Side-chain changes in a minibinder against a bacterial glutaredoxin

Our target is a glutaredoxin from Gammaproteobacteria, possibly one domain of the full protein: MKKILLILTALALWQNWDRIDRWLNPPQAGNGSGEIVLYATAWCGYCAKTRELFAEDGVAYREVDIEKDSAGRARYQALGGRGVPVIDLRGQVIHGYDVRAIRAAY

Our starting design is a minibinder of 64 residues: GMDVVELLKLKDEVEERTGNPEAREAFLRRLKEKYGIDPAEFAYILDEQAPAIRKAAEEVIAEA

Predicted starting complex, target first:
């Protein structure tokens, strides 16, 4: 009885390791490897395509609206931003909607 | 040339000088409809587009 319960408990823990890991290390933008930040505006079409790409790929990210967030705009400018989108992928800065570069930096 | 930050400042100026938040959005519509510059397709602002963008802003301000 006790040995069977221990085996089932161990199997349940092993099979649910990814869920358990998320509970112990709650997801934060860029946790463990830095964060992913999308610098964007609400009206930018390539920014919308980038949001769709992140959603399709299951990527967690933080969005900064550089029109509404003045501190975020300042960070965007410090990264050398001139157009939108600009993506800070865990310290790697990608300018524009470049699917290959974005996916390579995950 | 004009970058996105300069475009955003121009949008703010349109709203400030007109006192009208609707004019801020009318500026983007003017760019698309009269000048053929679609803000939704901006990856980068080209230097030759900057005069038209500034002109669109002044037109919207004058019409307010």
């Amino acid at each position: 009885m006790k040995k069977i319960l221990l085996i089932l408990t161990a199997l349940a823990l092993w099979q649910n390791w990814d869920r358990i890991d998320r509970w112990l290390n709650p997801p934060q933008a860029g946790n463990g490897s830095g964060e992913i930040v999308l610098y964007a505006t609400a009206w930018c079409g390539y920014c919308a395509k980038t949001r769709e790409l992140f959603a399709e790929d299951g990527v967690a990210y933080r969005e900064v609206d550089i029109e509404k967030d003045s501190a975020g705009r300042a960070r965007y400018q410090a990264l050398g931003g001139r157009g939108v989108p600009v993506i800070d992928l865990r310290g790697q800065v990608i300018h524009g909607y470049d699917v290959r570069a974005i996916r390579a930096a995950y | 040339g004009m970058d996105v930050v300069e475009l955003l400042k121009l949008k703010d100026e349109v709203e400030e000088r007109t006192g009208n938040p609707e004019a801020r959005e009318a500026f983007l519509r003017r760019l698309k409809e009269k000048y053929g510059i679609d803000p939704a397709e901006f990856a980068y602002i080209l230097d030759e587009q900057a005069p038209a963008i500034r002109k669109a802003a002044e037109e919207v301000i004058a019409e307010a």

Let's begin with the site. On one side, the target offers Trp43, Gly45 and Tyr46, which the starting binder meets mainly with a loop. The binder's first helix lies against the target's loop from Arg82 to Val84, its Ile66 and Glu67, and a helix carrying Arg73, Tyr76 and Gln77. Every structure and binding effect described here is computed, not measured. Each step alters the best design so far, which we call the current lead, and a change carries forward only if its variant takes over that role.

We start with p.Val4Ser, in the binder's first helix. The valine rests against the target's Arg82, Gly83 and Val84, and shares a backbone hydrogen bond with Arg82. Predicted binding with this change worsens sharply. The variant cannot be placed reliably on the target, so we can only infer that a small polar side chain is a poor substitute for valine's nonpolar surface.

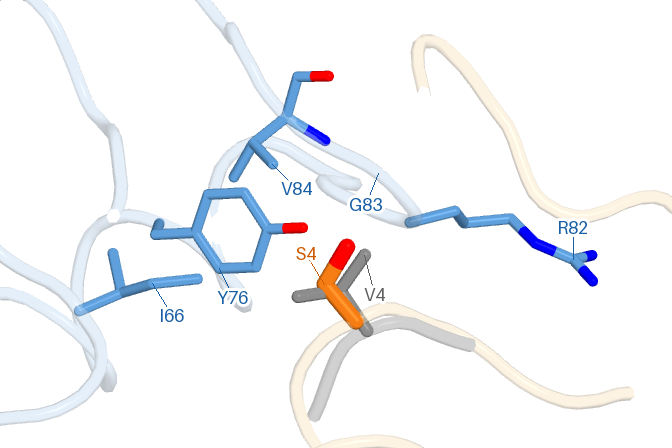
Here is p.Val4Ser, with the old side chain gray, the new one orange, and target residues including Arg82, Gly83 and Val84 blue. Each close-up shows one of several predicted models, with close polar atoms joined by dashes; some don't hold up in repeat predictions, and the text doesn't count them.

Next, p.Val5Phe comes with p.Leu7Arg. Val5 sits against the target's Arg73, Tyr76 and Gln77, and Leu7 against its Trp43. What happens to modelled binding is that it goes down a long way. No dependable bound arrangement emerges. Either the bulk at position 5 or the charge at position 7 could be responsible.

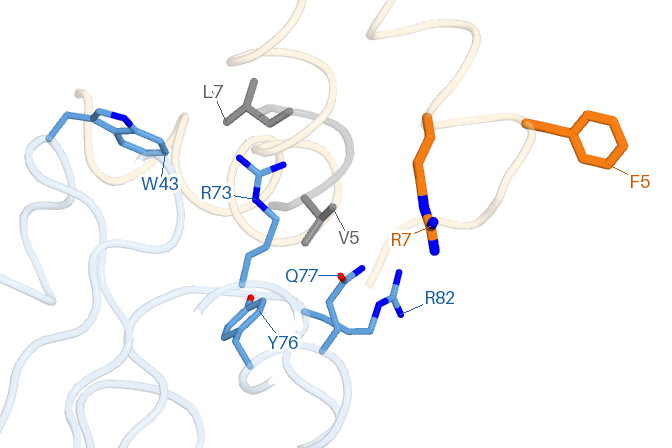
The p.Val5Phe and p.Leu7Arg variant is laid onto the earlier design's pose, beside target Trp43, Arg73, Tyr76 and Gln77.

Now take p.Ala43Lys, in the binder's loop, where the alanine touches the target's Tyr46. The change is predicted to be roughly neutral for binding, and we keep the current lead. Lysine only grazes Tyr46, so its long, charged side chain may simply reach into solvent.

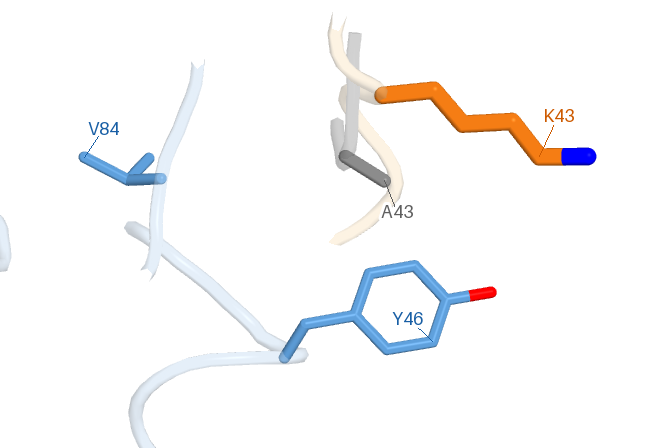
This is p.Ala43Lys with target Tyr46 and Val84.

The next step pairs p.Asp3Pro with p.Leu8Phe. Asp3, just ahead of the first helix, leans on the target's Arg82, while Leu8, within that helix, meets its Ile66, Glu67 and Arg73. The computed interaction between the target and this variant suffers badly, and its placement is uncertain. Proline removes a negative charge beside an arginine, and phenylalanine may crowd its neighbors, but we cannot separate the two effects.

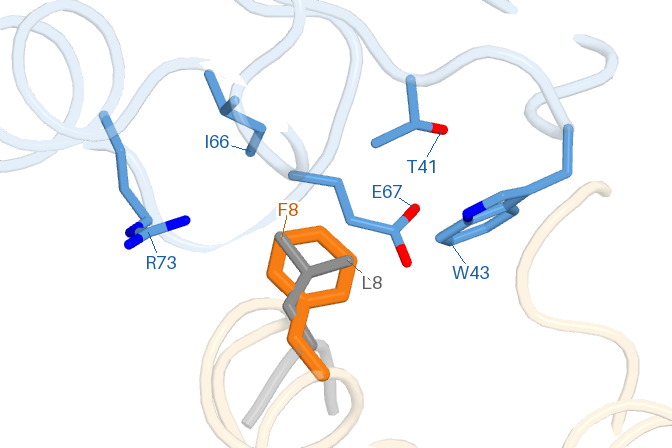
We see p.Leu8Phe near target Ile66, Glu67 and Arg73.

What about p.Leu8Ala alone, which shortens that same contact with the target's Ile66, Glu67 and Arg73? If this change is made, binding is expected to be poorer. Again there is no trustworthy structure to read. Alanine is probably too short to cover the nonpolar side chain of Ile66.

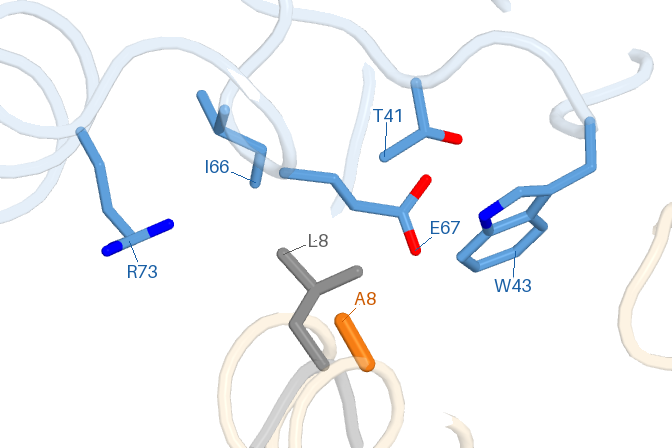
Target Ile66, Glu67 and Arg73 appear around p.Leu8Ala.

Now p.Leu8Ile alters the same leucine, while p.Ala43Gly removes the methyl group touching the target's Tyr46. The binder bearing both is predicted to outperform the current lead, and it takes over. Ile8 keeps the target's Ile66 and Glu67 but not Arg73, and Gly43 brushes its Tyr46, Gly83 and Val84. Isoleucine's shape may fit better, or glycine may let the loop settle differently; neither can claim the gain alone.

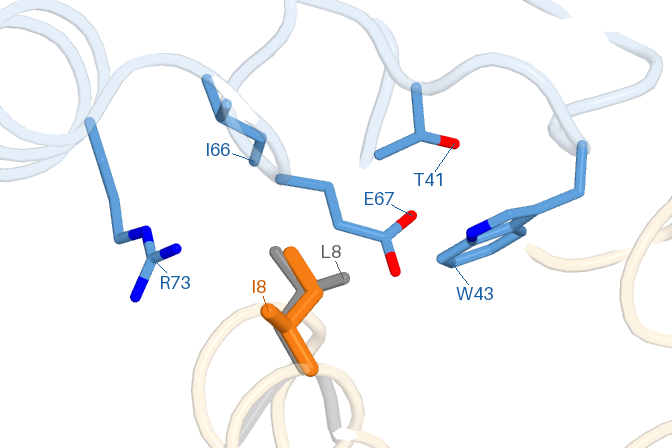
Here p.Leu8Ile is drawn with target Ile66, Glu67 and Arg73.

On this background come p.Val5Tyr and p.Lys11Phe, both in the first helix. Val5 contacts the target's Arg73, Tyr76 and Gln77, and Lys11 forms a salt bridge with its Glu67. Computed binding with the pair worsens greatly, leaving no credible bound position. Phenylalanine cannot make that salt bridge, and tyrosine may be too large for valine's place, so both are suspects.

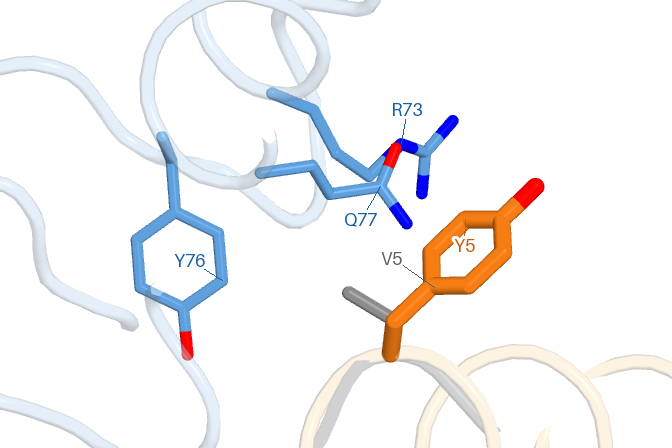
This view shows p.Val5Tyr with target Arg73, Tyr76 and Gln77.

We return to the binder's loop for p.Pro39Glu. In the current lead, this proline only skims the target's Trp43. What happens to predicted binding is that it goes down. The glutamate actually lies against Trp43, so more contact need not mean a better design. A charged group may be costly beside that ring, or the loop may miss proline's stiffness.

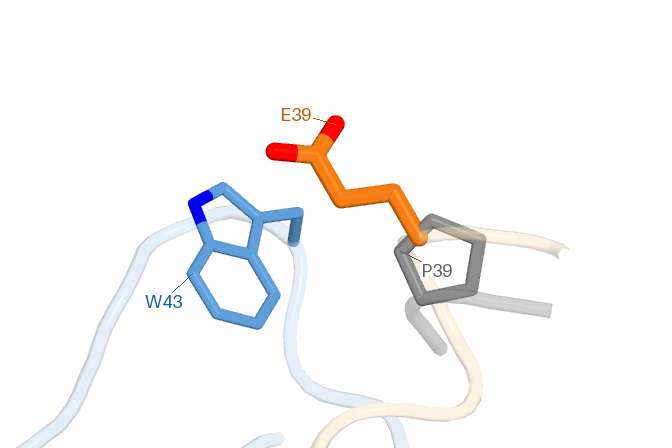
Target Trp43 is shown beside p.Pro39Glu.

The following step combines p.Ile8Leu with p.Arg24Met. Ile8 touches the target's Ile66 and Glu67, and Arg24, from the second helix, forms another salt bridge to Glu67. The combination is modelled as strongly unfavorable for binding. Leucine retains both neighbors, whereas methionine makes no lasting contact. That points toward the lost charge pair, although the return to leucine may contribute.

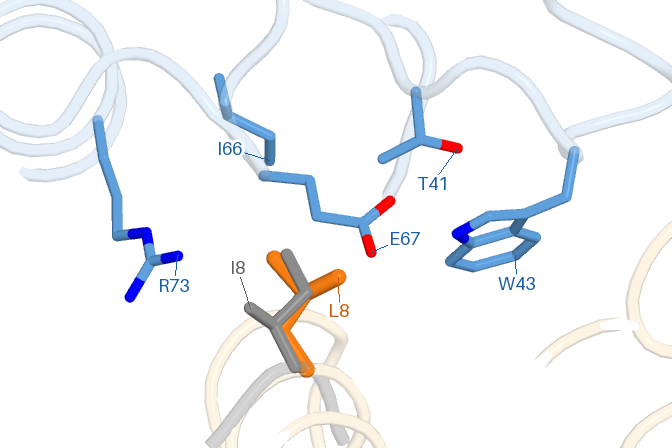
We see p.Ile8Leu with target Ile66, Glu67 and Arg73.

Also in the second helix is p.Leu28Met. This leucine touches the target's Trp43 in the starting design, but has no consistent partner in the current lead. The predicted interaction with the target benefits, and Met28 carries forward. The methionine has no consistent target contact here either, so the contacts do not explain the gain.

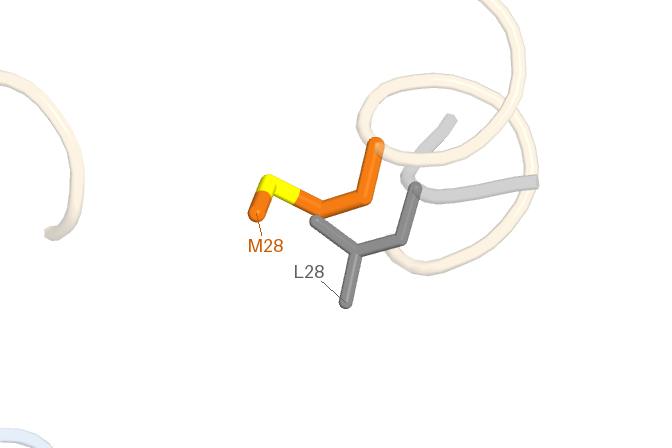
This is p.Leu28Met, with no target residue near enough to draw.

Consider p.Leu7Tyr, at the first-helix leucine that rests on the target's Trp43. If it is made, binding is expected to be poorer. Tyrosine still lies against Trp43, so no lost partner accounts for this. Perhaps its larger, more rigid side chain fits the space less comfortably.

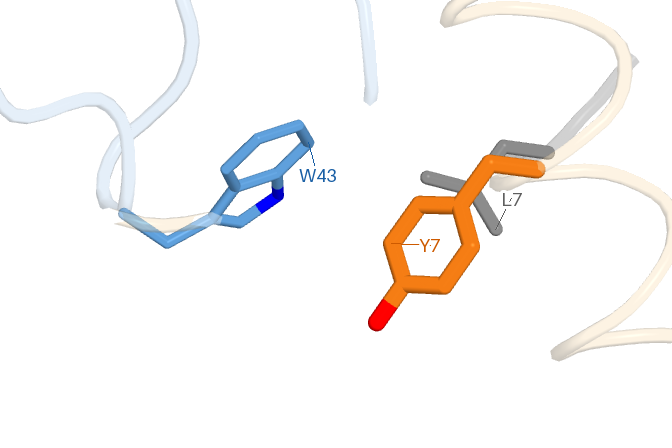
Here p.Leu7Tyr appears next to target Trp43.

Then p.Ile8Val takes one carbon from the side chain facing the target's Ile66 and Glu67. The binder bearing it is predicted to underperform the current lead. Valine keeps Glu67 but loses Ile66, and the binder's Asp12 now sits near the like-charged Glu67. As with alanine, the likely problem is insufficient reach, here perhaps compounded by repulsion.

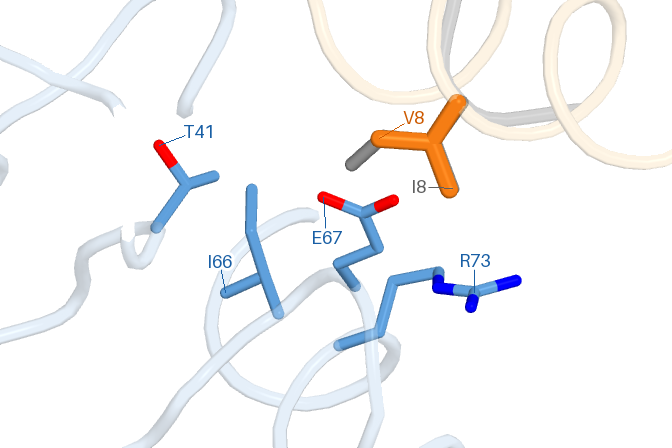
Target Ile66, Glu67 and Arg73 frame p.Ile8Val.

Next is p.Ala40Phe, in the loop. Ala40 touches the target's Trp43, and its backbone hydrogen-bonds to that of target Gly45. Modelled binding with this change worsens. Both interactions survive, which leaves the cause unclear, though a large ring may be awkward where two backbones approach so closely.

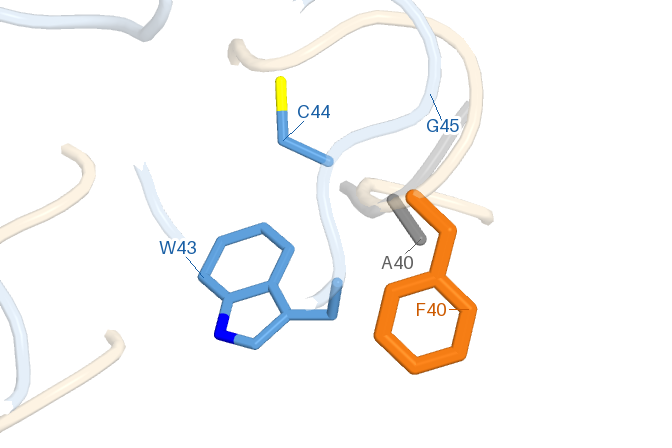
This is p.Ala40Phe with target Trp43, Cys44 and Gly45.

Now p.Leu7Val and p.Pro39Val arrive together, at two positions that both rest on the target's Trp43 in the current lead. What happens to computed binding is that it goes up, and both changes stay. Val39 sits against Trp43, Val7 has no regular target contact, and the binder's Met2 gains a backbone hydrogen bond to target Arg82. An uncharged valine may suit the tryptophan better than glutamate does, but we cannot assign the gain to either change.

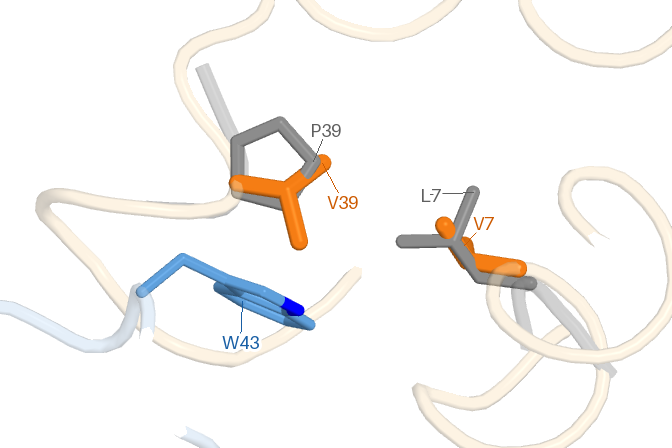
Both p.Pro39Val and p.Leu7Val are shown with target Trp43.

We meet p.Val5Tyr again, this time with p.Asp47Gly. Val5 lies against the target's Arg73, Tyr76 and Gln77, while Asp47, in the third helix, just reaches its Arg82. The pair is predicted to be highly unfavorable for binding. Tyr5 keeps Arg73 and Gln77 but loses Tyr76, and Gly47 has no stable partner. The binder's Met2 also loses its hydrogen bond, and its Val4 loses target Val84. This suggests that tyrosine displaces the first helix, though glycine could also destabilize the third.

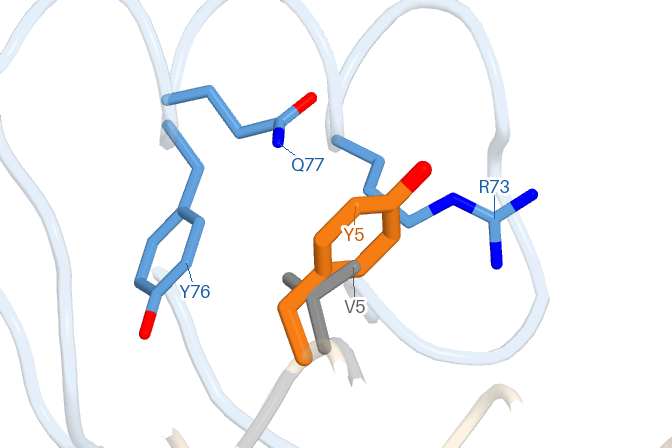
Target Arg73, Tyr76 and Gln77 accompany p.Val5Tyr.

With p.Ala40Ser, a hydroxyl joins the residue that touches the target's Trp43 and bonds to its Gly45. The modelled interaction with the target suffers heavily. The Gly45 bond remains, but the Trp43 contact goes, as does the bond from binder Met2 to target Arg82. Taken with phenylalanine, this suggests that position 40 needs to be both small and nonpolar.

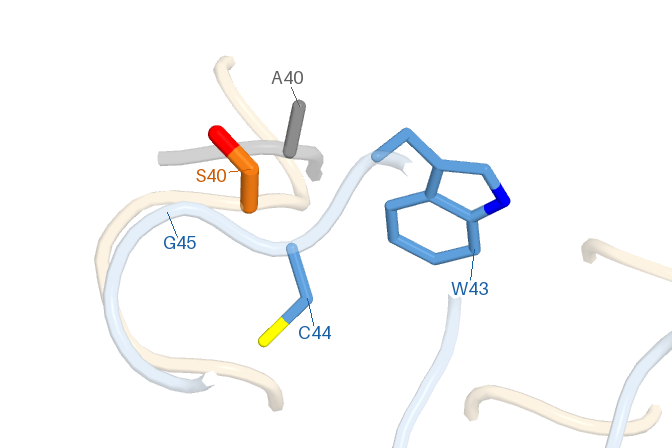
Here is p.Ala40Ser beside target Trp43, Cys44 and Gly45.

Another step joins p.Val4Leu to p.Arg24Asn. Val4 now nestles among the target's Trp43, Arg82, Gly83 and Val84, and Arg24 pairs with its Glu67. If both changes are made, binding is expected to be far poorer. Leu4 keeps the backbone bond to Arg82 and its other neighbors, but no longer packs against that arginine, and Asn24 loses the salt bridge. The binder's loop also seems to shift: Ala40 leaves target Trp43, while Glu41 gains a backbone bond to target Tyr46 and Phe42 settles against it. These additions apparently cannot offset the losses, for which either change may be responsible.

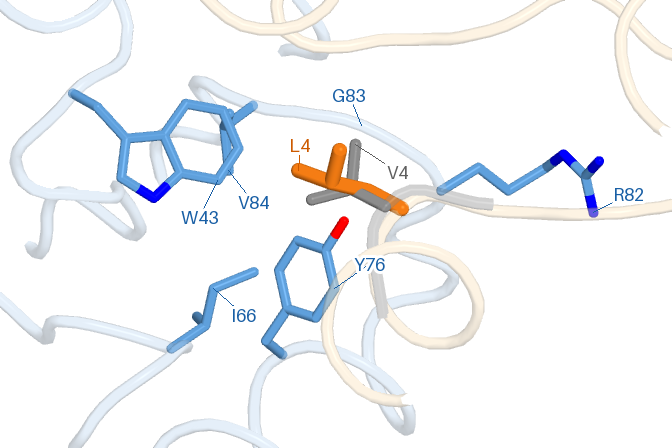
We see p.Val4Leu among target Trp43, Arg82, Gly83 and Val84.

Now consider p.Phe42Gln, at a loop residue in light contact with the target's Tyr46 and Val84. The binder bearing it is predicted to outperform the current lead, and replaces it. Glutamine only brushes Tyr46. Elsewhere, the binder's Gly1 gains a backbone hydrogen bond to target Arg82, and its Lys11 packs against target Glu67. A polar residue may suit a position that buries so little against the target, though the link to those distant contacts is unclear.

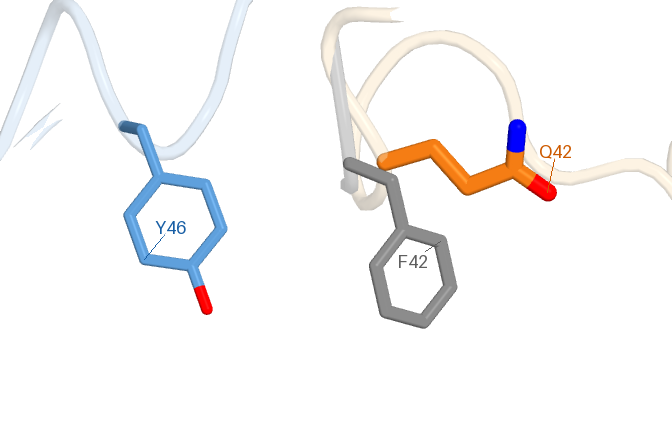
This view shows p.Phe42Gln and target Tyr46.

That variant is the best of the series, with a confidently modelled interface and far better predicted binding than the start. It carries p.Leu7Val, p.Leu8Ile, p.Leu28Met, p.Pro39Val, p.Phe42Gln and p.Ala43Gly: GMDVVEVIKLKDEVEERTGNPEAREAFMRRLKEKYGIDVAEQGYILDEQAPAIRKAAEEVIAEA

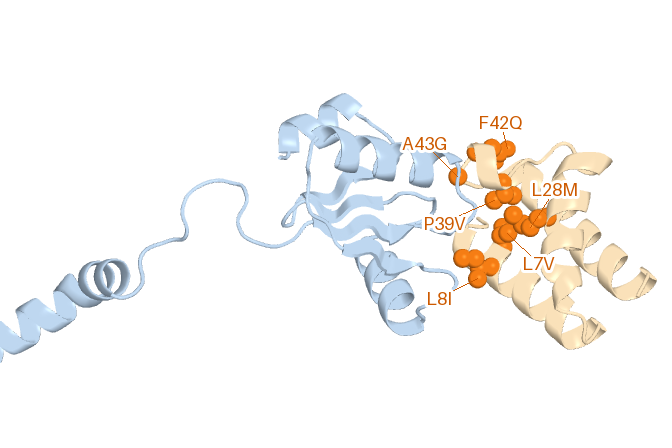
The whole complex has the target in pale blue and the binder in pale orange, with orange spheres for side chains that differ from the start.

So what does this target want? Along the binder's first helix, the predictions favor compact, branched, nonpolar side chains: Val4 against the target's Trp43 and its Arg82 to Val84 loop, Val5 against its Arg73, Tyr76 and Gln77, and Ile8 long enough to reach its Ile66. They also favor complementary charges, with binder Lys11 and Arg24 around target Glu67, and binder Asp3 beside target Arg82. The evidence for those charges and for Val5 comes only from paired changes.

Around the target's Trp43, the favored design places the nonpolar Met28, Val39 and a small Ala40. Backbone hydrogen bonds complete the interface, from binder Gly1 and Val4 to target Arg82, from Ala40 to target Gly45, and from Gly43 to target Val84. Binder position 42 can be polar. The predictions argue against serine at 4, tyrosine at 7, shorter side chains at 8, glutamate at 39, and bulk or polarity at 40. More tentatively, they argue against aromatic rings at 5 or 8 and against giving up either positive charge next to the target's Glu67.